# Antibody variants against a bacterial YchJ family protein

Target, a bacterial YchJ family protein: MTNHCYCGNNGSFAQCCEPLIRTAKKPLTPEQLMRSRYSAYSTGNAQYLLDTLAPEKRQLDEKAKIQQTIDSTKWIGLKIVSTEFDDSKPNQGSVEFVAFYQENGIQQLHECSRFIKQDSHWFYLDGEHLPPIKIGRNDRCFCNSGKKYKKCHGN

Starting antibody Fv, numbered sequentially along each chain: VH: QVQLVQSGAEVKKPGSSVKVSCKASGGTYKHIIDSWVRQAPGQGLEYLGYIFPTYGITRYNQKFKGRVTITADKSTSTAYMELSSLRSEDTAVYYCARHVLESLTQPSRYYWGQGTMVTVSS VL: DVVMTQSPLSLPVTLGQPASISCRSSQSVVTPMGHTYLYWFQQRPGQSPRRLIYKVSNRDSGVPDRFSGSGSGTDFTLKISRVEAEDVGVYYCMQILRSPYTFGQGTKLEIK

Here is the predicted structure of the unmutated complex.
């Protein structure tokens, strides 16, 4: 509990994502940004989510749409599946993740998200939906309880 | 640029099986989803299922429960769809389609094969 | 299964005039992050389909700007601002969020 941020990294929220969300500290990688955005959804920080969305993707009512997601979704875990960073394009990166949420049982948001660096700041650009992954009964649960899936959210 | 080339037309008897191939030329096998879709004469598009080779994941439309098998051979960049226990209503053009996910080097693309006519008649 | 319902099923249009095709889903096709996985495909006579629009309103590369998509929730629209002869064919909406992925019935666009 105190050993894990909402995003699943070791260390508390205060040691991991909170400084990125609540201070001038900025994410240094696409993965760090993705994890902080997940934590912002979990803690209800719509302004951070708007500020870290690529400016060209922001629509007139974007913050209100973000707030609607925050209000309607109970996030219960995050798994980073892979990250991709090509040295030939240092201002671009991608993160493939599964975000878990509760809606009539456990649901998955599996997405490969693109990120772009502009003026020394990483922004979320967009993403593509992917099929749900299989979670093995004996795998560590995605909530970071330390329990096997079958004894935690797979019960 | 990716081109999907499917195997040729087939005429089959009821109760038999058909296996359609779909070979990709060019592009990457990384971060792709291969789907199979059919279209009966004069009808709309119907989704059969997909394979996501990166994770070994397949999913099938339950309408075809147990009759459809989708596989992939990474070494030849070829996907396969096998439909068993054929019936006359399985007569259709069968398409493969490839969703290439956006990457750092390539934009998202959606390609279709040319289609394979499968005729089921006694 | 998510049922996708298109309207109209037959759409005769005069050359140069606008066309509008409606698609309604029986369930939401929106992720919790607000992304809507609704695609549009065009199938010209005798050809394989091709994707025109992904995620409601994003045109694929090479798709003319006379094609536009819009909508939210369960109600979506494909518009052609000025119909050209090469636009003849069948148009399908597709949801790609909930398995099994499903198509609408198709809308046959014809020049009258």
């Amino acid at each position: 509990m105190t050993n894990h941020c909402y995003c699943g990294n070791n260390g508390s929220f205060a040691q991991c994502c909170e400084p990125l969300i609540r201070t001038a500290k900025k994410p240094l990688t696409p993965e760090q940004l993705m994890r902080s955005r997940y934590s912002a959804y979990s803690t209800g920080n719509a302004q951070y989510l708007l500020d870290t969305l690529a400016p060209e993707k922001r629509q007139l009512d974007e913050k209100a749409k973000i707030q609607q997601t925050i209000d309607s979704t109970k996030w219960i875990g995050l798994k980073i599946v892979s990250t991709e960073f090509d040295d030939s394009k240092p201002n671009q990166g991608s993160v493939e993740f599964v975000a878990f949420y509760q809606e009539n049982g456990i649901q998955q948001l599996h997405e490969c998200s693109r990120f772009i660096k502009q003026d020394s700041h990483w922004f979320y650009l967009d993403g593509e939906h992917l099929p749900p992954i299989k979670i093995g009964r004996n795998d560590r649960c995605f909530c970071n309880s330390g329990k096997k899936y079958k004894k935690c959210h797979g019960n | 640029q990716v081109q999907l080339v499917q195997s040729g037309a087939e005429v089959k008897k009821p109760g038999s099986s058909v296996k359609v191939s779909c070979k990709a030329s060019g592009g990457t096998y990384k971060h792709i989803i291969d789907s199979w879709v059919r279209q009966a004469p004069g009808q709309g598009l119907e989704y059969l299922g997909y394979i996501f080779p990166t994770y070994g994941i397949t999913r099938y439309n339950q309408k075809f429960k147990g009759r459809v098998t989708i596989t992939a051979d990474k070494s030849t960049s070829t996907a396969y769809m096998e439909l068993s226990s054929l019936r006359s209503e399985d007569t259709a053009v069968y398409y493969c389609a490839r969703h290439v996910l956006e990457s750092l080097t390539q934009p998202s693309r959606y390609y279709w094969g040319q289609g394979t006519m499968v005729t089921v008649s006694s | 299964d998510v049922v996708m319902t298109q309207s109209p099923l037959s759409l005769p249009v005069t050359l140069g005039q606008p066309a509008s095709i409606s698609c309604r889903s029986s369930q939401s096709v929106v992720t919790p992050m607000g992304h809507t996985y609704l695609y549009w495909f065009q199938q010209r006579p005798g050809q394989s389909p091709r994707r025109l629009i992904y995620k409601v309103s994003n045109r694929d590369s090479g798709v003319p700007d006379r094609f536009s998509g819009s909508g939210s929730g369960t109600d979506f629209t494909l518009k052609i601002s000025r119909v050209e002869a090469e636009d003849v064919g069948v148009y399908y909406c597709m949801q790609i969020l909930r398995s099994p992925y499903t198509f609408g019935q198709g809308t046959k666009l014809e020049i009258k």

All structures and binding effects here are computed predictions that only experiments could confirm.

## Heavy I57W

Heavy I57 rests against target I133; what happens when it becomes tryptophan?

The change is predicted to weaken binding, so the starting design remains the reference. The variant cannot be placed reliably on the target, leaving the cause unclear.

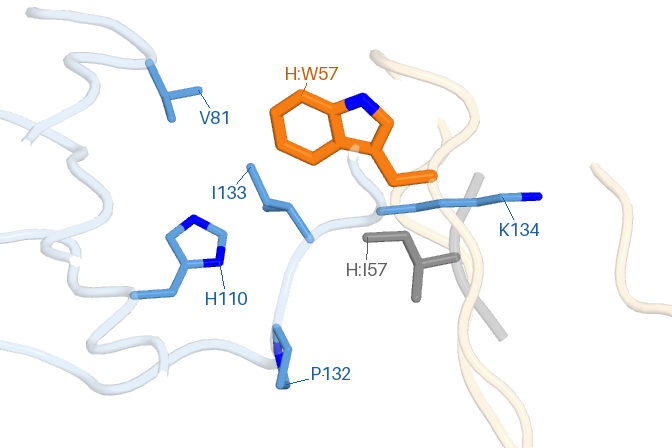
Heavy I57W near target P132, I133 and K134, with the old side chain gray, the new one orange and target residues blue. Here and below, any dashes link polar atoms that lie close in one sampled model; the text follows the consensus of the predictions, so the two can differ.

## Light G34L

Light G34 has no steady contact with the target; how does leucine fare there?

It brings a large predicted gain and becomes the reference. The leucine lies against target K65, I66 and T69, probably burying nonpolar helix surface that glycine leaves uncovered. Elsewhere, light H35 gains a hydrogen bond to target E111, while heavy I57 leaves target I133.

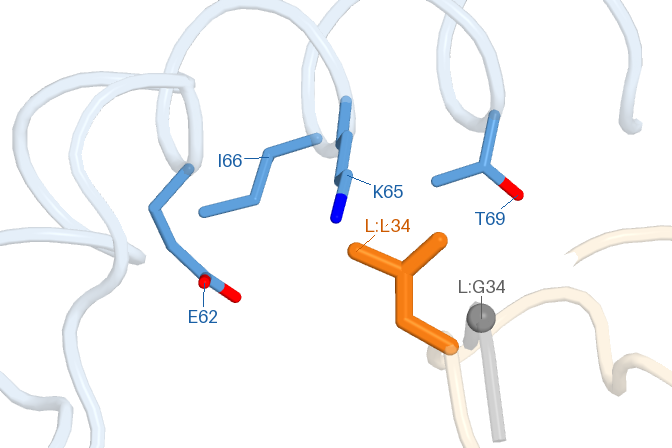
Light G34L with target E62, K65, I66 and T69.

## Heavy Y50W

Heavy Y50 sits against target P131; what does a larger aromatic ring do?

The variant is inferior by the score. Tryptophan touches the same proline, so it may add bulk without adding useful contact.

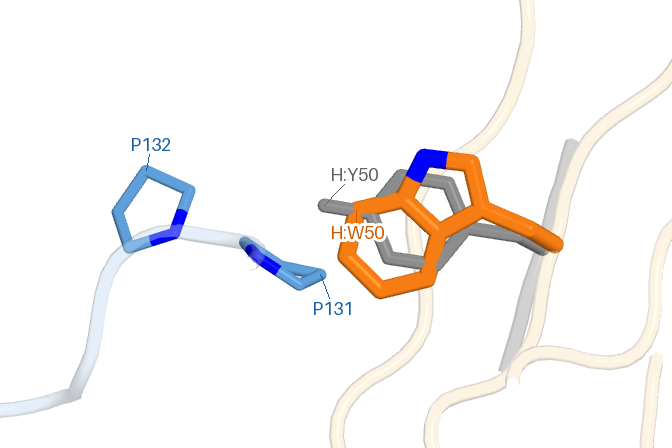
Heavy Y50W beside target P131 and P132.

## Heavy Y55F

Heavy Y55 hydrogen-bonds to target E96 and touches target H110; what follows from removing its hydroxyl?

A predicted loss follows. Phenylalanine touches target H110 and I133 but cannot form the hydrogen bond, and light L34 slips off target T69. Keeping a bulky ring near the carboxylate without a donor may be unfavorable.

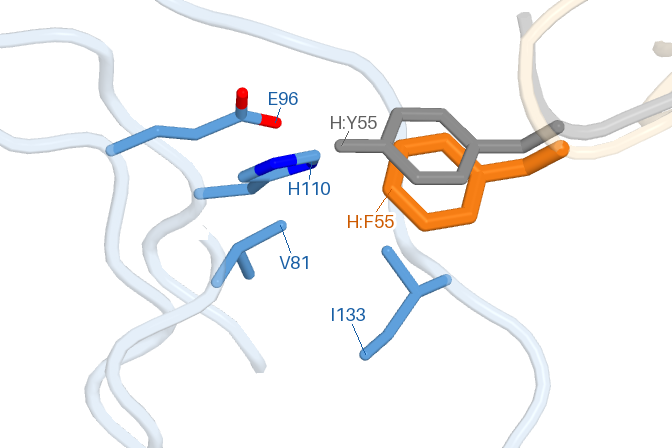
Heavy Y55F with target E96, H110 and I133.

## Heavy Y55T

What if the same tyrosine, with its contacts to target E96 and H110, becomes threonine?

Predicted binding is about unchanged, and the reference stays. Threonine only grazes target P132 and K134, but heavy I57 now meets target I133 and K134. That may compensate, suggesting the bond to target E96 is dispensable.

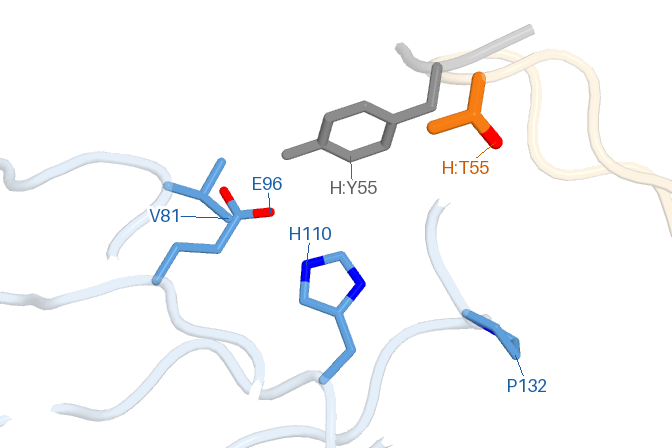
Heavy Y55T with target E96, H110 and P132.

## Heavy H31R

In the reference, heavy H31 hydrogen-bonds to target E96; how does arginine compare?

The two are roughly level by the score, so histidine stays. Arginine forms a salt bridge with target E96, but the cost of desolvating and ordering a long charged side chain may cancel the attraction.

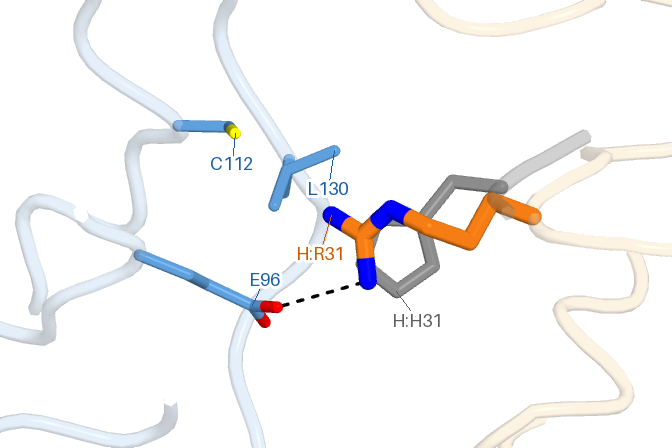
Heavy H31R near target E96, C112 and L130.

## Light P32M + Y101W

Light P32 nestles against target T73, W75 and Y101, its backbone hydrogen-bonded to target T69, while light Y101 has no stable partner. What do methionine and tryptophan do in their places?

Together they are predicted to weaken binding. Methionine keeps target W75 but shifts toward target Y41, F97, A99 and L109, and tryptophan reaches target P131. Light M33 loses target W75 and light L34 loses target T69, suggesting a disturbed loop, though neither change is tested alone.

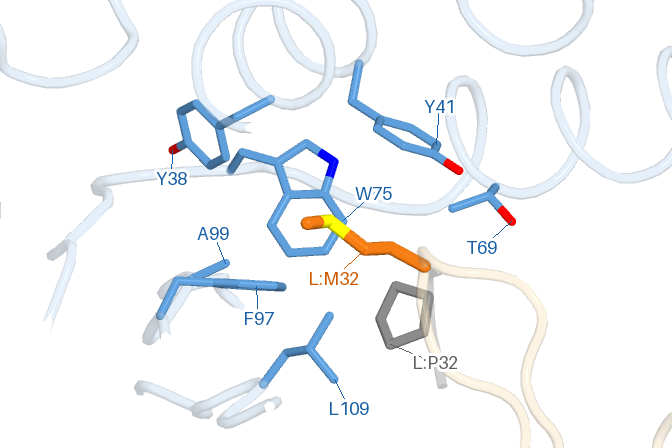
Light P32M among target Y41, T69, W75, F97 and L109.

## Heavy F52W + light L97Q

Heavy F52 lies against target L130 and P131, and light L97 brushes target H129. How do tryptophan and glutamine compare?

This variant is far inferior by the score. No dependable bound structure emerges, so contacts cannot explain the result or assign it to either change.

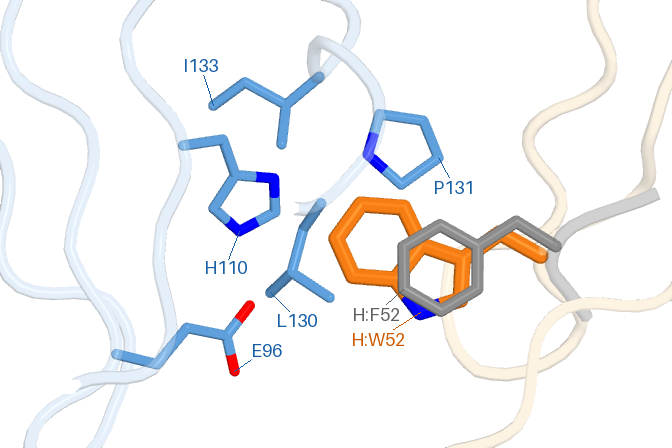
Heavy F52W near target H110, L130 and P131.

## Light L34I

Light L34 covers target K65, I66 and T69; does switching to its isomer matter?

The predicted loss is large. Isoleucine keeps target K65 and I66 but misses T69, and light H35 loses its bond to target E111. Branching next to the backbone probably fits this helix face poorly, despite similar hydrophobicity.

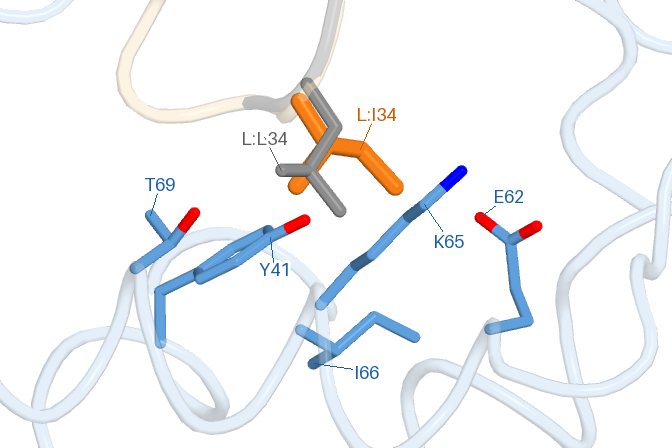
Light L34I with target K65, I66 and T69.

## Heavy G56D

Heavy G56 only skims target K134; what does aspartate bring?

It is predicted to strengthen binding and joins the reference. The aspartate has no steady target contact, although heavy I57 regains target I133. The contacts offer no direct explanation; a stiffer loop or longer-range attraction to target K134 is possible.

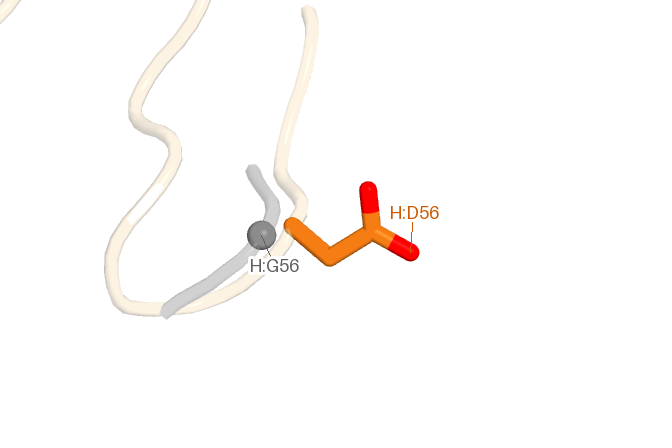
Heavy G56D, with no target residue close enough to be drawn.

## Heavy S108F + light H35N

Heavy S108 hydrogen-bonds to target E128, and light H35 to target E111 and Y124. What happens with phenylalanine and asparagine?

The pair is superior by the score, and both changes enter the reference. Phenylalanine spreads across target C112, R114, G127 and E128, while the smaller asparagine preserves histidine's hydrogen bonds. Heavy K30 and I32 also gain contacts as heavy H31 disengages. Broader packing plausibly outweighs serine's lost bond, but the credit cannot be divided.

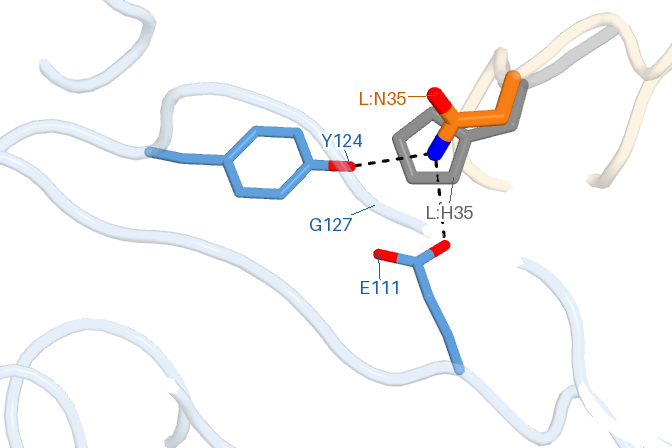
Light H35N with target E111, Y124 and G127.

## Heavy F108K + light P32N

Heavy F108 covers target C112, R114, G127 and E128, and light P32 touches target T69, T73, W75 and Y101. How do polar replacements fare?

They are predicted to weaken binding greatly. Lysine forms a salt bridge with target E128 but leaves the rest of that patch. Asparagine hydrogen-bonds to target T73 and Y101, without the backbone bond to target T69. These polar links apparently fail to repay lost packing or loop rigidity.

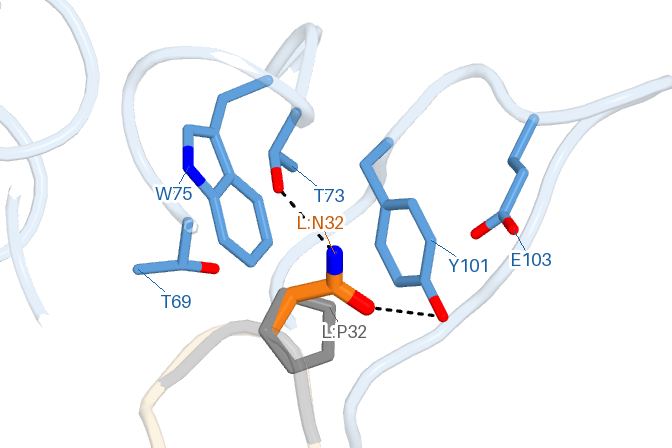
Light P32N among target T69, T73, W75 and Y101.

## Heavy F108S + light M33F

Heavy F108 spans the patch around target R114, while light M33 sits among target M34, Y41, W75, F97 and L109. What if the first returns to serine and the second becomes phenylalanine?

The result is a predicted loss. Light F33 keeps methionine's partners, whereas serine offers only a hydrogen bond to target E128. Reduced heavy-chain packing is a likely contributor, though the rigid ring may also fit less comfortably than flexible methionine.

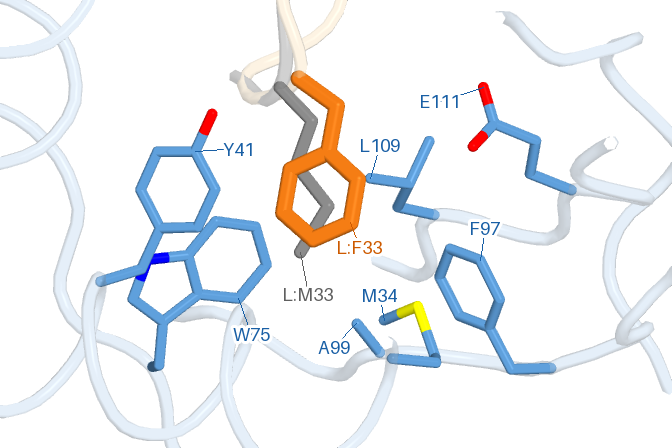
Light M33F among target M34, Y41, W75, F97 and L109.

## Heavy Y29L + L104F

Heavy Y29 touches target E84, and heavy L104 meets target E84, F85, Q92 and G93. What comes of removing one ring and adding another?

Predicted binding hardly moves, and the reference stands. Heavy L29 loses steady contact, while heavy F104 lies against target E84, Q92 and S94. Both positions may be tolerant, or opposing effects may cancel.

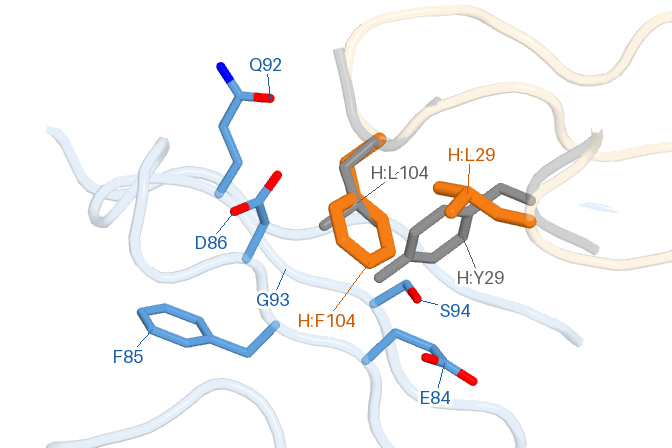
Heavy Y29L + L104F near target E84, F85, Q92 and S94.

## Light T31F + N35Q

Light T31 touches target L109, and light N35 hydrogen-bonds to target E111 and Y124. What does enlarging both do?

By the score, the variant is far inferior. Phenylalanine adds target H129, and glutamine keeps the hydrogen bond to target Y124 but not to E111. Light P32 and L34 both lose target T69, so the extra bulk may push the loop out of position.

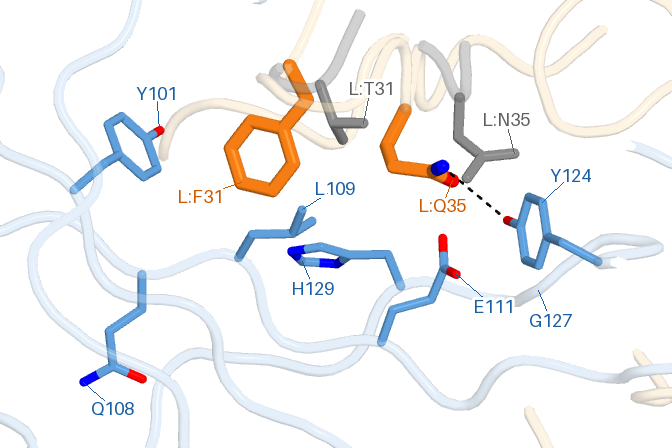
Light T31F + N35Q with target L109, E111, Y124 and H129.

## Light M33G + L34G

Light M33 occupies the pocket around target W75 and F97, and light L34 lies along target K65, I66 and T69. How does glycine at both positions compare?

A large predicted loss results. Light G33 merely grazes target Y41 and L109, and light G34 has no lasting contact. The changes probably leave hydrophobic surface uncovered and loosen the loop.

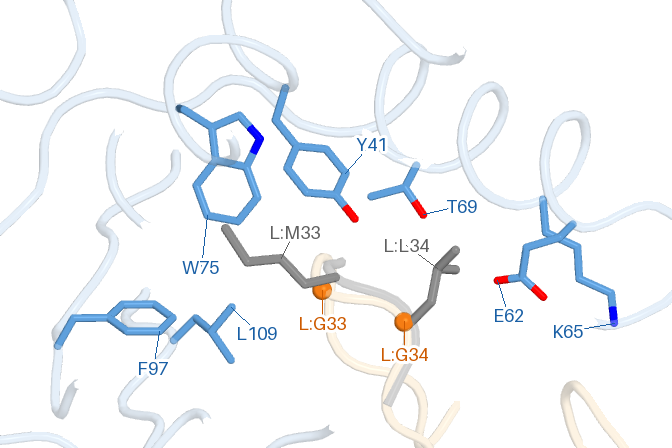
Light M33G + L34G with target Y41, K65, T69, W75 and F97.

## Heavy F52R + F108S

Heavy F52 contacts target H110, L130 and P131, while heavy F108 covers target C112, R114, G127 and E128. What happens when arginine and serine replace these rings?

The pair is predicted to weaken binding sharply. Arginine forms a salt bridge with target E96 and serine hydrogen-bonds to target E128, but the aromatic packing disappears. Heavy K30 also loses its links to target S82, E84 and E96, so arginine may simply displace an existing charge partner.

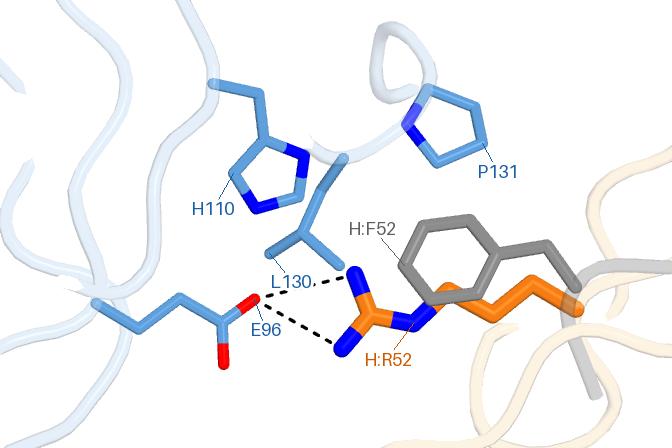
Heavy F52R with target E96, H110, L130 and P131.

## Heavy G56D + S108F with light G34L + H35N

The best design overall carries these four changes and is far superior to the start by the score: VH: QVQLVQSGAEVKKPGSSVKVSCKASGGTYKHIIDSWVRQAPGQGLEYLGYIFPTYDITRYNQKFKGRVTITADKSTSTAYMELSSLRSEDTAVYYCARHVLESLTQPFRYYWGQGTMVTVSS VL: DVVMTQSPLSLPVTLGQPASISCRSSQSVVTPMLNTYLYWFQQRPGQSPRRLIYKVSNRDSGVPDRFSGSGSGTDFTLKISRVEAEDVGVYYCMQILRSPYTFGQGTKLEIK

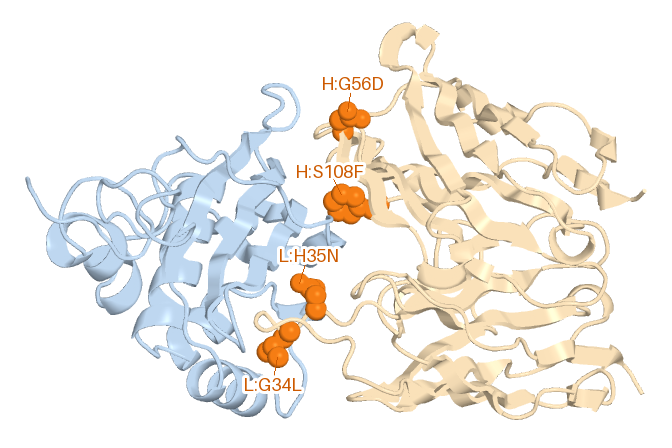
The final complex, with the target pale blue, the binder pale orange and side chains that differ from the start as orange spheres.

On the light chain, the predictions favor a closely fitted CDR-L1: proline at 32 against target W75 and Y101, methionine at 33 in the hydrophobic pocket, and leucine at 34 on the helix bearing target I66. That leucine has the clearest individual support. Light 35 suits a compact hydrogen-bonding partner for target E111 and Y124.

On the heavy chain, they favor tyrosine at 50 against target P131, aspartate at 56, and phenylalanine at 52 and 108, near target L130 and R114 respectively. Evidence for both phenylalanines comes only from paired changes. Heavy 55 accepts tyrosine or threonine better than phenylalanine.

The predictions argue against tryptophan at heavy 50 or 57, against crowding or stripping CDR-L1, and against isoleucine at light 34. They also disfavor giving up broad nonpolar packing for an isolated salt bridge or hydrogen bond.